Client: What stands out at this site on HPr, the phosphocarrier protein from Kineothrix alysoides?

Consultant: A loop arginine just ahead of a short, greasy helix. Which sequences are we discussing?

Client: The target is MFESPAGQLVRKALTYASAISVSVNDRFGNAKRILSVMALGLAAGDEVLVEAEGPDEARAVVDLAEFFKNNL

The starting minibinder is HPDLEIARRDGKSVLLVPPNVPYTVPPGPGAEEKREIVRRFKELKARFRDDPESPDKDREQSALEREFYAVEEEARRQ

Folding the sequences together gives this model.
């Protein structure tokens, strides 16, 4: 299937109530918006910061970090 | 989880991770169209850099996202 890793990230992020952002090189984007994620240009080996704020923020950060590490 | 280090920063839970794969538009049907939509979104962001929470920016971004997903849907049928 041709769903991109960015599309998979957005679908995953949408399952959490918290506001979620992904940052790289002083750029940030809302993880729930496909173009915001695509515009970051995340490349393999980049160091990205995942931030979540909301009722499920701790679970969201852990789950999304695992997604970044394991999503092939 | 042994590989994860969660910290708190400005009232948020944060974690630094390296992605395993690129999170850009992959090659394939509709890729050129999707890359053009991403370029147009970057231009939209630049137009609203002094008012990033503008409802007008959000409306235009939503329209571009509808275009993006329409390209994906058309590509799936091919």
């Amino acid at each position: 299937m041709f769903e991109s890793p960015a599309g998979q990230l957005v679908r995953k992020a949408l399952t959490y109530a918290s506001a979620i952002s992904v940052s790289v090189n002083d750029r940030f984007g809302n993880a729930k918006r496909i173009l915001s994620v695509m515009a970051l240009g995340l490349a393999a080996g980049d160091e990205v910061l995942v931030e979540a704020e909301g009722p499920d923020e701790a679970r969201a950060v852990v789950d999304l970090a695992e997604f970044f590490k394991n999503n092939l | 989880h042994p590989d994860l280090e969660i910290a708190r920063r400005d009232g948020k839970s944060v974690l630094l991770v390296p992605p395993n794969v690129p999170y850009t538009v992959p090659p394939g049907p509709g890729a050129e169209e999707k890359r053009e939509i991403v370029r147009r979104f970057k231009e939209l962001k630049a137009r609203f850099r002094d008012d990033p929470e503008s409802p007008d920016k959000d409306r235009e971004q939503s329209a571009l996202e509808r275009e993006f997903y329409a390209v994906e849907e058309e590509a799936r049928r091919q």

Consultant: The arginine is the target's Arg33. The binder's helices cover it and nearby Ile34, Leu35 and Met38, while a binder strand pairs with the target's strand from Gly45 to Ala52. All structures and outcomes here are computed, not measured, with each model judged at its interface.

Client: Each step mutates the incumbent, the best binder so far. Does Val14Ala+Phe68Ala undermine what it already does well?

Consultant: Yes, predicted binding falls sharply. On the binder's strand, Ala14 keeps the target's Glu51 but loses Leu49. On its second helix, Phe68 covers the target's Ile34, Leu35 and Met38, whereas Ala68 reaches only Met38. Both remove hydrophobic surface, so either could be responsible.

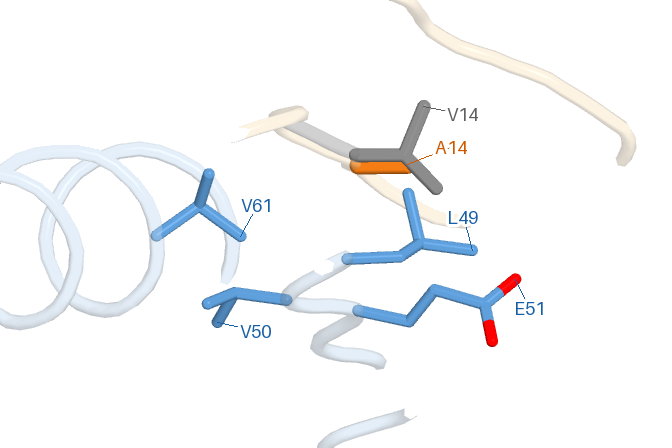
Val14Ala near the target's Leu49 and Glu51, with the old side chain gray, the new one orange and target residues blue. In every panel, a dashed line is a polar contact in that particular model; the text follows the consensus of the predictions, so the two can differ.

Client: Does Pro19Tyr sacrifice binding strength?

Consultant: Yes, the model loses strength. Pro19 ends the binder's pairing strand, making a backbone hydrogen bond with the target's Gly45 and resting against its Asp46, Val48 and Phe68. Tyrosine trades all that for the target's Leu72, perhaps because the ring is too large there.

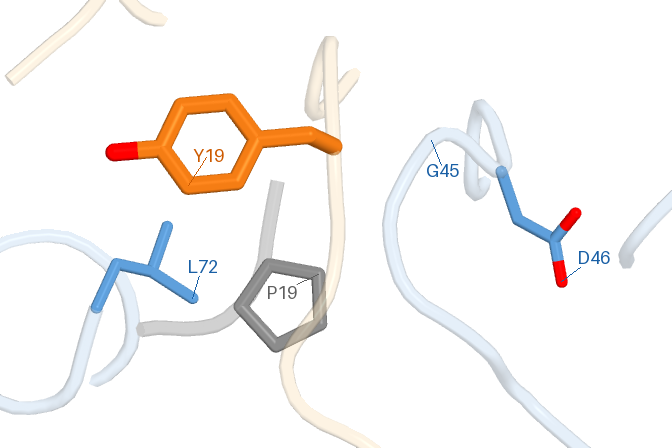
Pro19Tyr by the target's Gly45, Asp46 and Leu72, with the old binder laid onto the new pose.

Client: Is Pro19Leu+Phe68Val likely to make the binder stickier?

Consultant: No, predicted binding is about unchanged. Leu19 adds a contact with the target's Leu42 and a backbone bond with Asp46. Val68, though small, still touches the target's Ile34, Leu35 and Met38. A gain at one position could be masking a loss at the other.

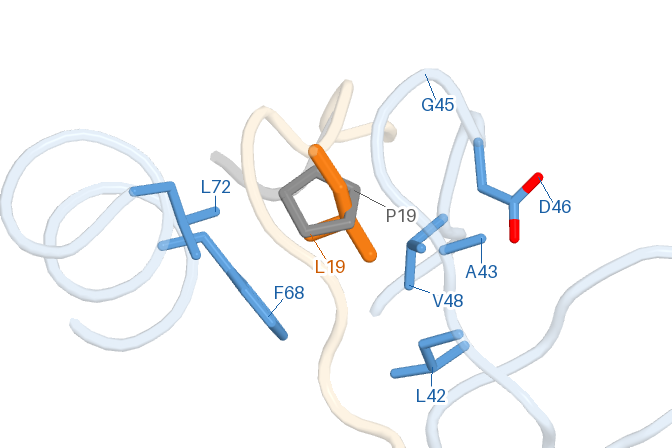
Pro19Leu among the target's Leu42, Asp46, Val48 and Phe68.

Client: Does Lys12Gly+Pro26Met weaken binding?

Consultant: No, it looks unaffected in the model. Met26 meets the target's Ser4, as the loop proline does. Gly12 gives up the target's Glu53 and takes over binder Ser13's backbone bond with Ala52. The strand pairing seems to slip by one residue.

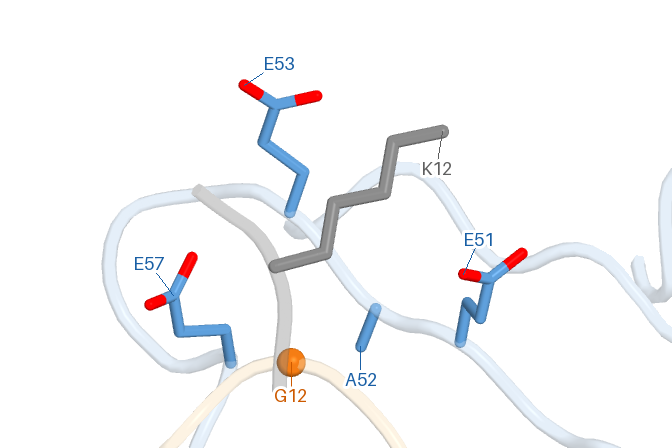
Lys12Gly beside the target's Ala52 and Glu53.

Client: Is the Pro22Ala+Glu65Trp variant tighter or looser than the incumbent?

Consultant: Far looser by prediction, with no reliable placement on the target. The binder's loop residue Pro22 only grazes HPr. Its helical Glu65, however, forms a salt bridge with the target's Arg33, lies against Ile34 and hydrogen-bonds to the Leu35 backbone. That makes the tryptophan the likelier cause.

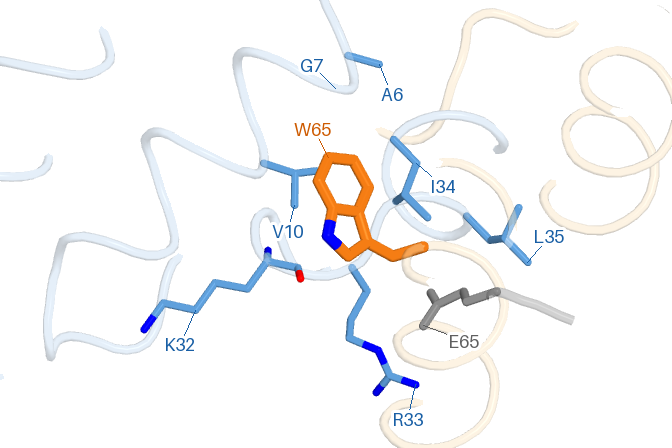
Glu65Trp laid onto the earlier pose, near the target's Arg33, Ile34 and Leu35.

Client: Does Leu16Thr+Phe68Leu undermine the incumbent's hold?

Consultant: Yes, it is predicted to. On the binder's strand, Thr16 touches the target's Gly45 instead of Leu49, while Leu68 keeps the target's Ile34 and Met38 but misses Leu35. Each loses a hydrophobic partner, and their effects cannot be separated.

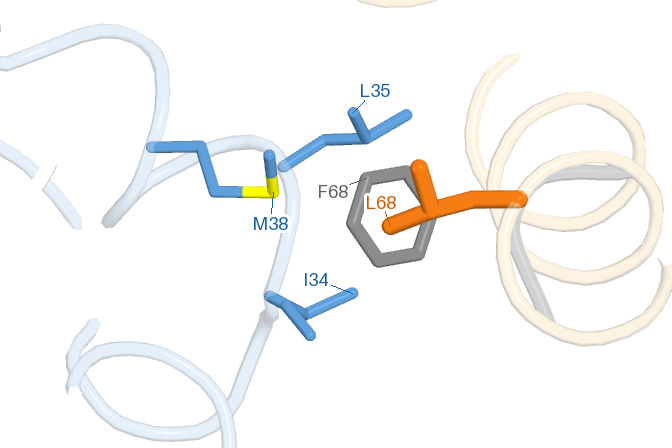
Phe68Leu facing the target's Ile34, Leu35 and Met38.

Client: Does Ile37Val+Gln61Asp sacrifice strength?

Consultant: Yes, heavily in the prediction, which finds no convincing complex. Ile37, on the binder's first helix, leans on the target's Leu35. Gln61, on the second, lies along the target's Arg33 and hydrogen-bonds to Ser36. Both replacements are shorter and may fall short of those partners.

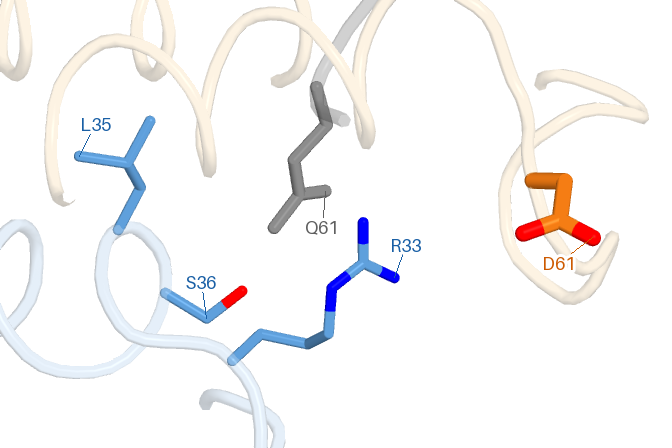
Gln61Asp laid onto the earlier pose, beside the target's Arg33, Leu35 and Ser36.

Client: Is Glu65Tyr likely to be stickier?

Consultant: No, it is predicted to be much less sticky, and its docking is uncertain. This single mutation isolates the binder's glutamate. A neutral ring cannot make the salt bridge with the target's Arg33, and probably fits badly against the Leu35 backbone.

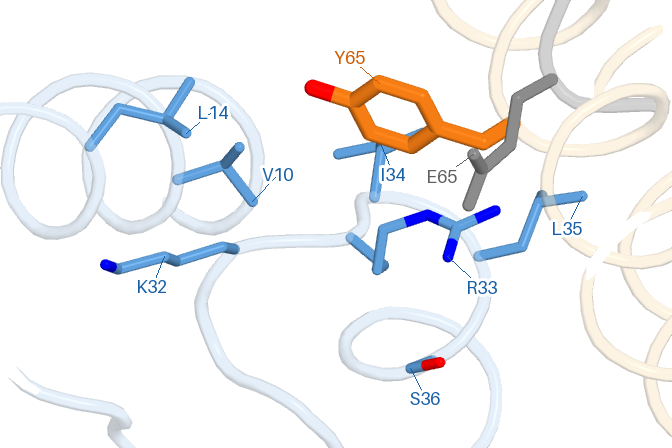
Glu65Tyr laid onto the earlier pose, near the target's Arg33, Ile34 and Leu35.

Client: Does Asp3Ser+Leu15Tyr weaken binding?

Consultant: No, computed binding stays about level. Binder position 3 has no steady target contact either way. On the strand, Tyr15 keeps the target's Ala65 but loses Val61 and the backbone bond with Val50. The contacts don't explain why that costs so little.

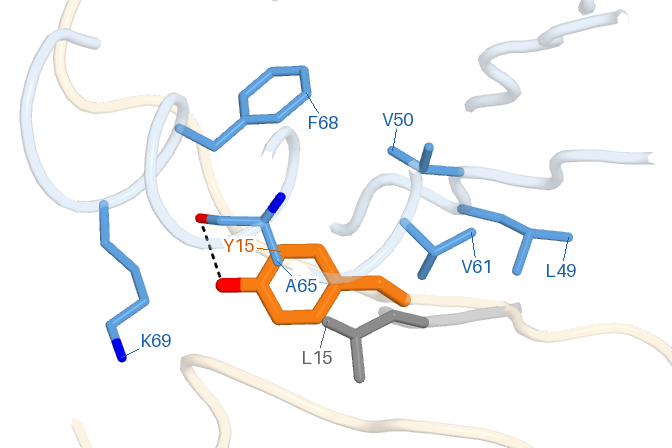
Leu15Tyr near the target's Val50, Val61 and Ala65.

Client: Is Tyr69Ile tighter or looser?

Consultant: Looser, according to the model. Tyr69, on the binder's second helix, rests on the target's Ile34, while isoleucine makes no lasting contact. Being hydrophobic is apparently not enough without the ring's reach.

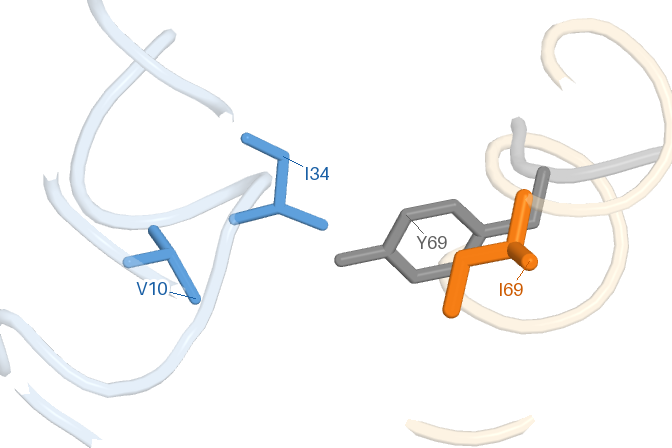
Tyr69Ile near the target's Val10 and Ile34.

Client: Does Asn20Phe undermine what works?

Consultant: Yes, expected affinity drops. The binder's loop residue Asn20 hydrogen-bonds to the backbone of the target's Lys69. Phenylalanine loses that bond and reaches the target's Leu42, Val48 and Phe68, while binder Pro19 loses its bond with Gly45. The added packing seems not to repay the lost bonds.

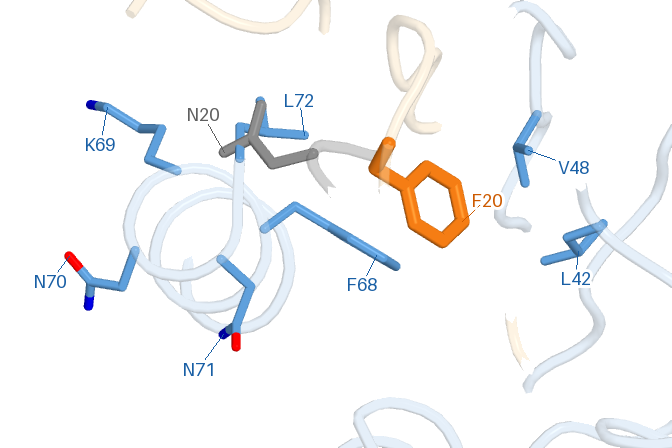
Asn20Phe among the target's Leu42, Val48, Phe68, Lys69 and Leu72.

Client: Does Asp58Gly+Glu65Arg sacrifice strength?

Consultant: Yes, a great deal in the prediction, leaving no trustworthy pose. Both acids on the binder's second helix form salt bridges with the target's Arg33. Removing them and bringing in a positive charge plausibly turns attraction into repulsion.

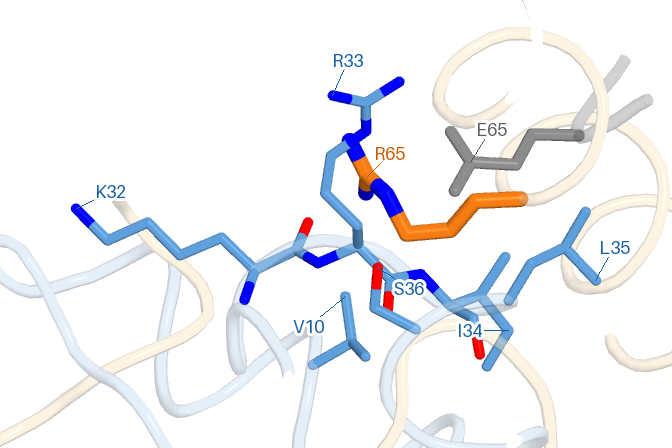
Glu65Arg laid onto the earlier pose, near the target's Lys32, Arg33 and Leu35.

Client: Is Leu4Pro+Ser13Pro likely to be stickier?

Consultant: Yes, the model makes it stickier, and it becomes the incumbent. Pro4, in the binder's opening loop, adds the target's Phe68 to Ala65 and Lys69. Pro13, on the strand, keeps the target's Val61 but drops hydrogen bonds with Ala52 and Glu57. Binder Ile6 also gains the target's Val61 and Ala65. The prolines may stiffen this region helpfully, but neither can be credited alone.

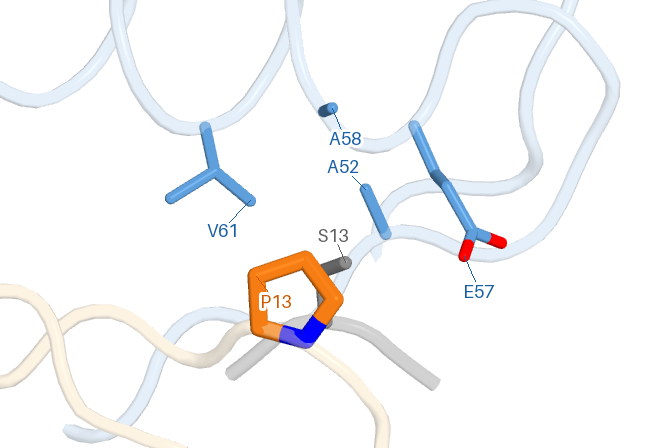
Ser13Pro beside the target's Ala52, Glu57 and Val61.

Client: Does Phe68Ser weaken binding?

Consultant: Yes, predicted binding is far weaker. The binder's ring spans the target's Ile34, Leu35 and Met38, whereas serine merely brushes Leu35. A small polar side chain presumably leaves that greasy patch poorly covered.

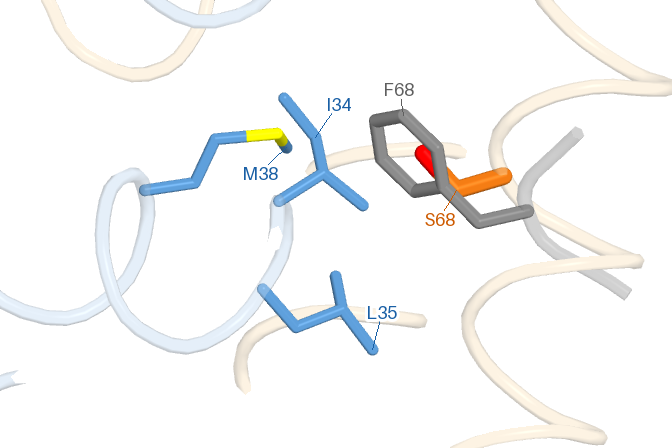
Phe68Ser opposite the target's Ile34, Leu35 and Met38.

Client: Is Leu15Phe+Phe68His tighter or looser?

Consultant: Looser, as modelled. Binder Phe15 loses the target's Leu64, and its backbone bond moves from Val50 to Val48. Binder His68 keeps the target's Ile34 and Met38 but misses Leu35. Either the shifted strand or the more polar ring could account for it.

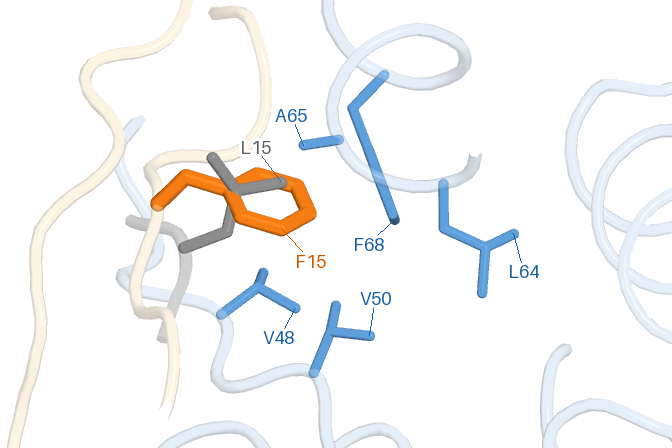
Leu15Phe among the target's Val48, Val50, Leu64 and Phe68, with the old binder laid onto the new pose.

Client: Does Pro19Val undermine the incumbent?

Consultant: No, it is predicted to build on it, and becomes the new incumbent. Valine keeps the target's Ala43, Asp46 and Val48, and adds its Leu42 and Phe68, plus backbone bonds with Gly45 and Asp46. Unlike proline, valine has a backbone NH to donate, and its compact, branched shape suits a strand. Both probably help.

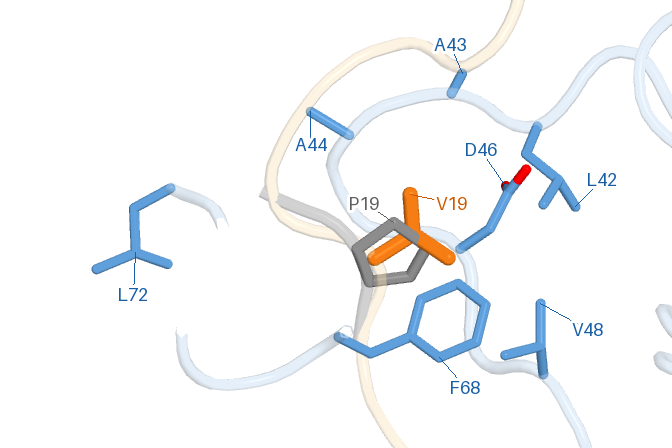
Pro19Val among the target's Leu42, Ala43, Asp46, Val48 and Phe68.

Client: Does Leu16Arg sacrifice strength?

Consultant: No, predicted strength is preserved, though the incumbent stays. Arg16 keeps the target's Leu49, loses Val48 and forms a salt bridge with Glu47. Meanwhile, binder Arg8 loses its bridge to the target's Glu57, so the changes may cancel.

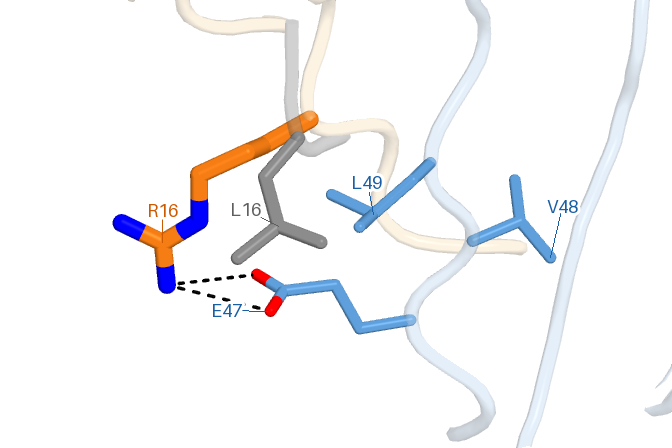
Leu16Arg over the target's Glu47, Val48 and Leu49.

Client: Is Val21Phe likely to be stickier?

Consultant: No, binding is expected to stay much the same. In the binder's loop, valine touches the target's Pro5 and Leu72, while phenylalanine touches only Leu72. The extra bulk finds no new partner.

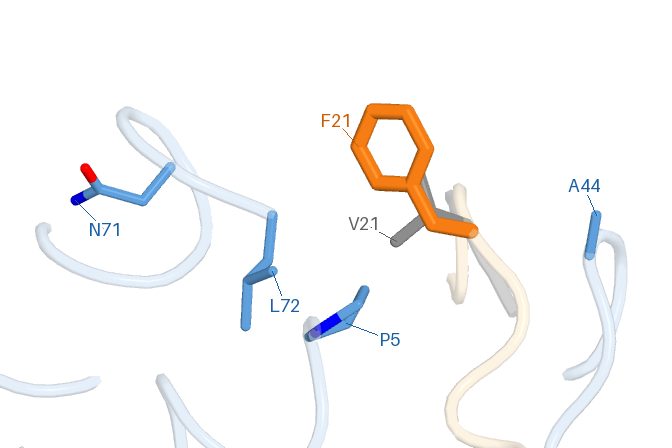
Val21Phe near the target's Pro5 and Leu72.

Client: Which design comes out best overall?

Consultant: The one carrying Leu4Pro+Ser13Pro+Pro19Val, which has a confidently modelled interface and is predicted to bind far better than the start. Its sequence is HPDPEIARRDGKPVLLVPVNVPYTVPPGPGAEEKREIVRRFKELKARFRDDPESPDKDREQSALEREFYAVEEEARRQ

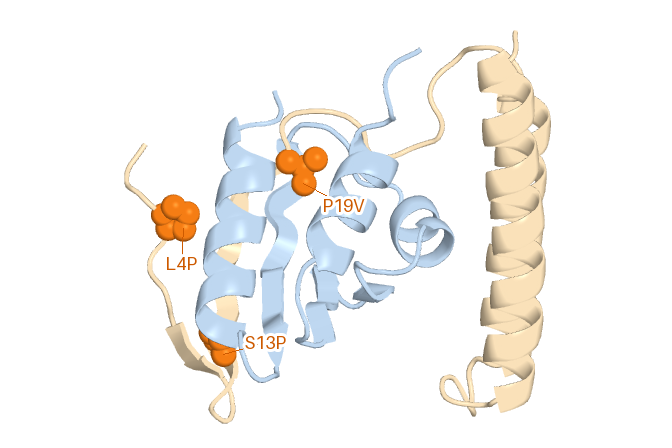
The final complex, with the target pale blue, the binder pale orange and side chains that differ from the start as orange spheres.

Client: So what does this target want from a binder?

Consultant: Around the target's Arg33, the predictions favor acidic partners, above all binder Glu65, supported by Asp58 and polar Gln61. Over the target's Ile34, Leu35 and Met38, they favor hydrophobic cover from binder Phe68 and Tyr69. Valine at binder position 68 holds level alongside Pro19Leu, but every tested variant that loses its Leu35 packing fares worse.

Along the target's strand, they favor backbone pairing that ends in a compact hydrophobe, binder Val19, followed by hydrogen-bonding Asn20. Prolines at binder positions 4 and 13 help as a pair. Binder Tyr23 touches many target residues, including Leu9, Leu42 and Phe67, but is untested. On the binder, the predictions argue against aromatic rings at 19 and 20, aromatic or positive replacements for Glu65, and a small polar residue at 68.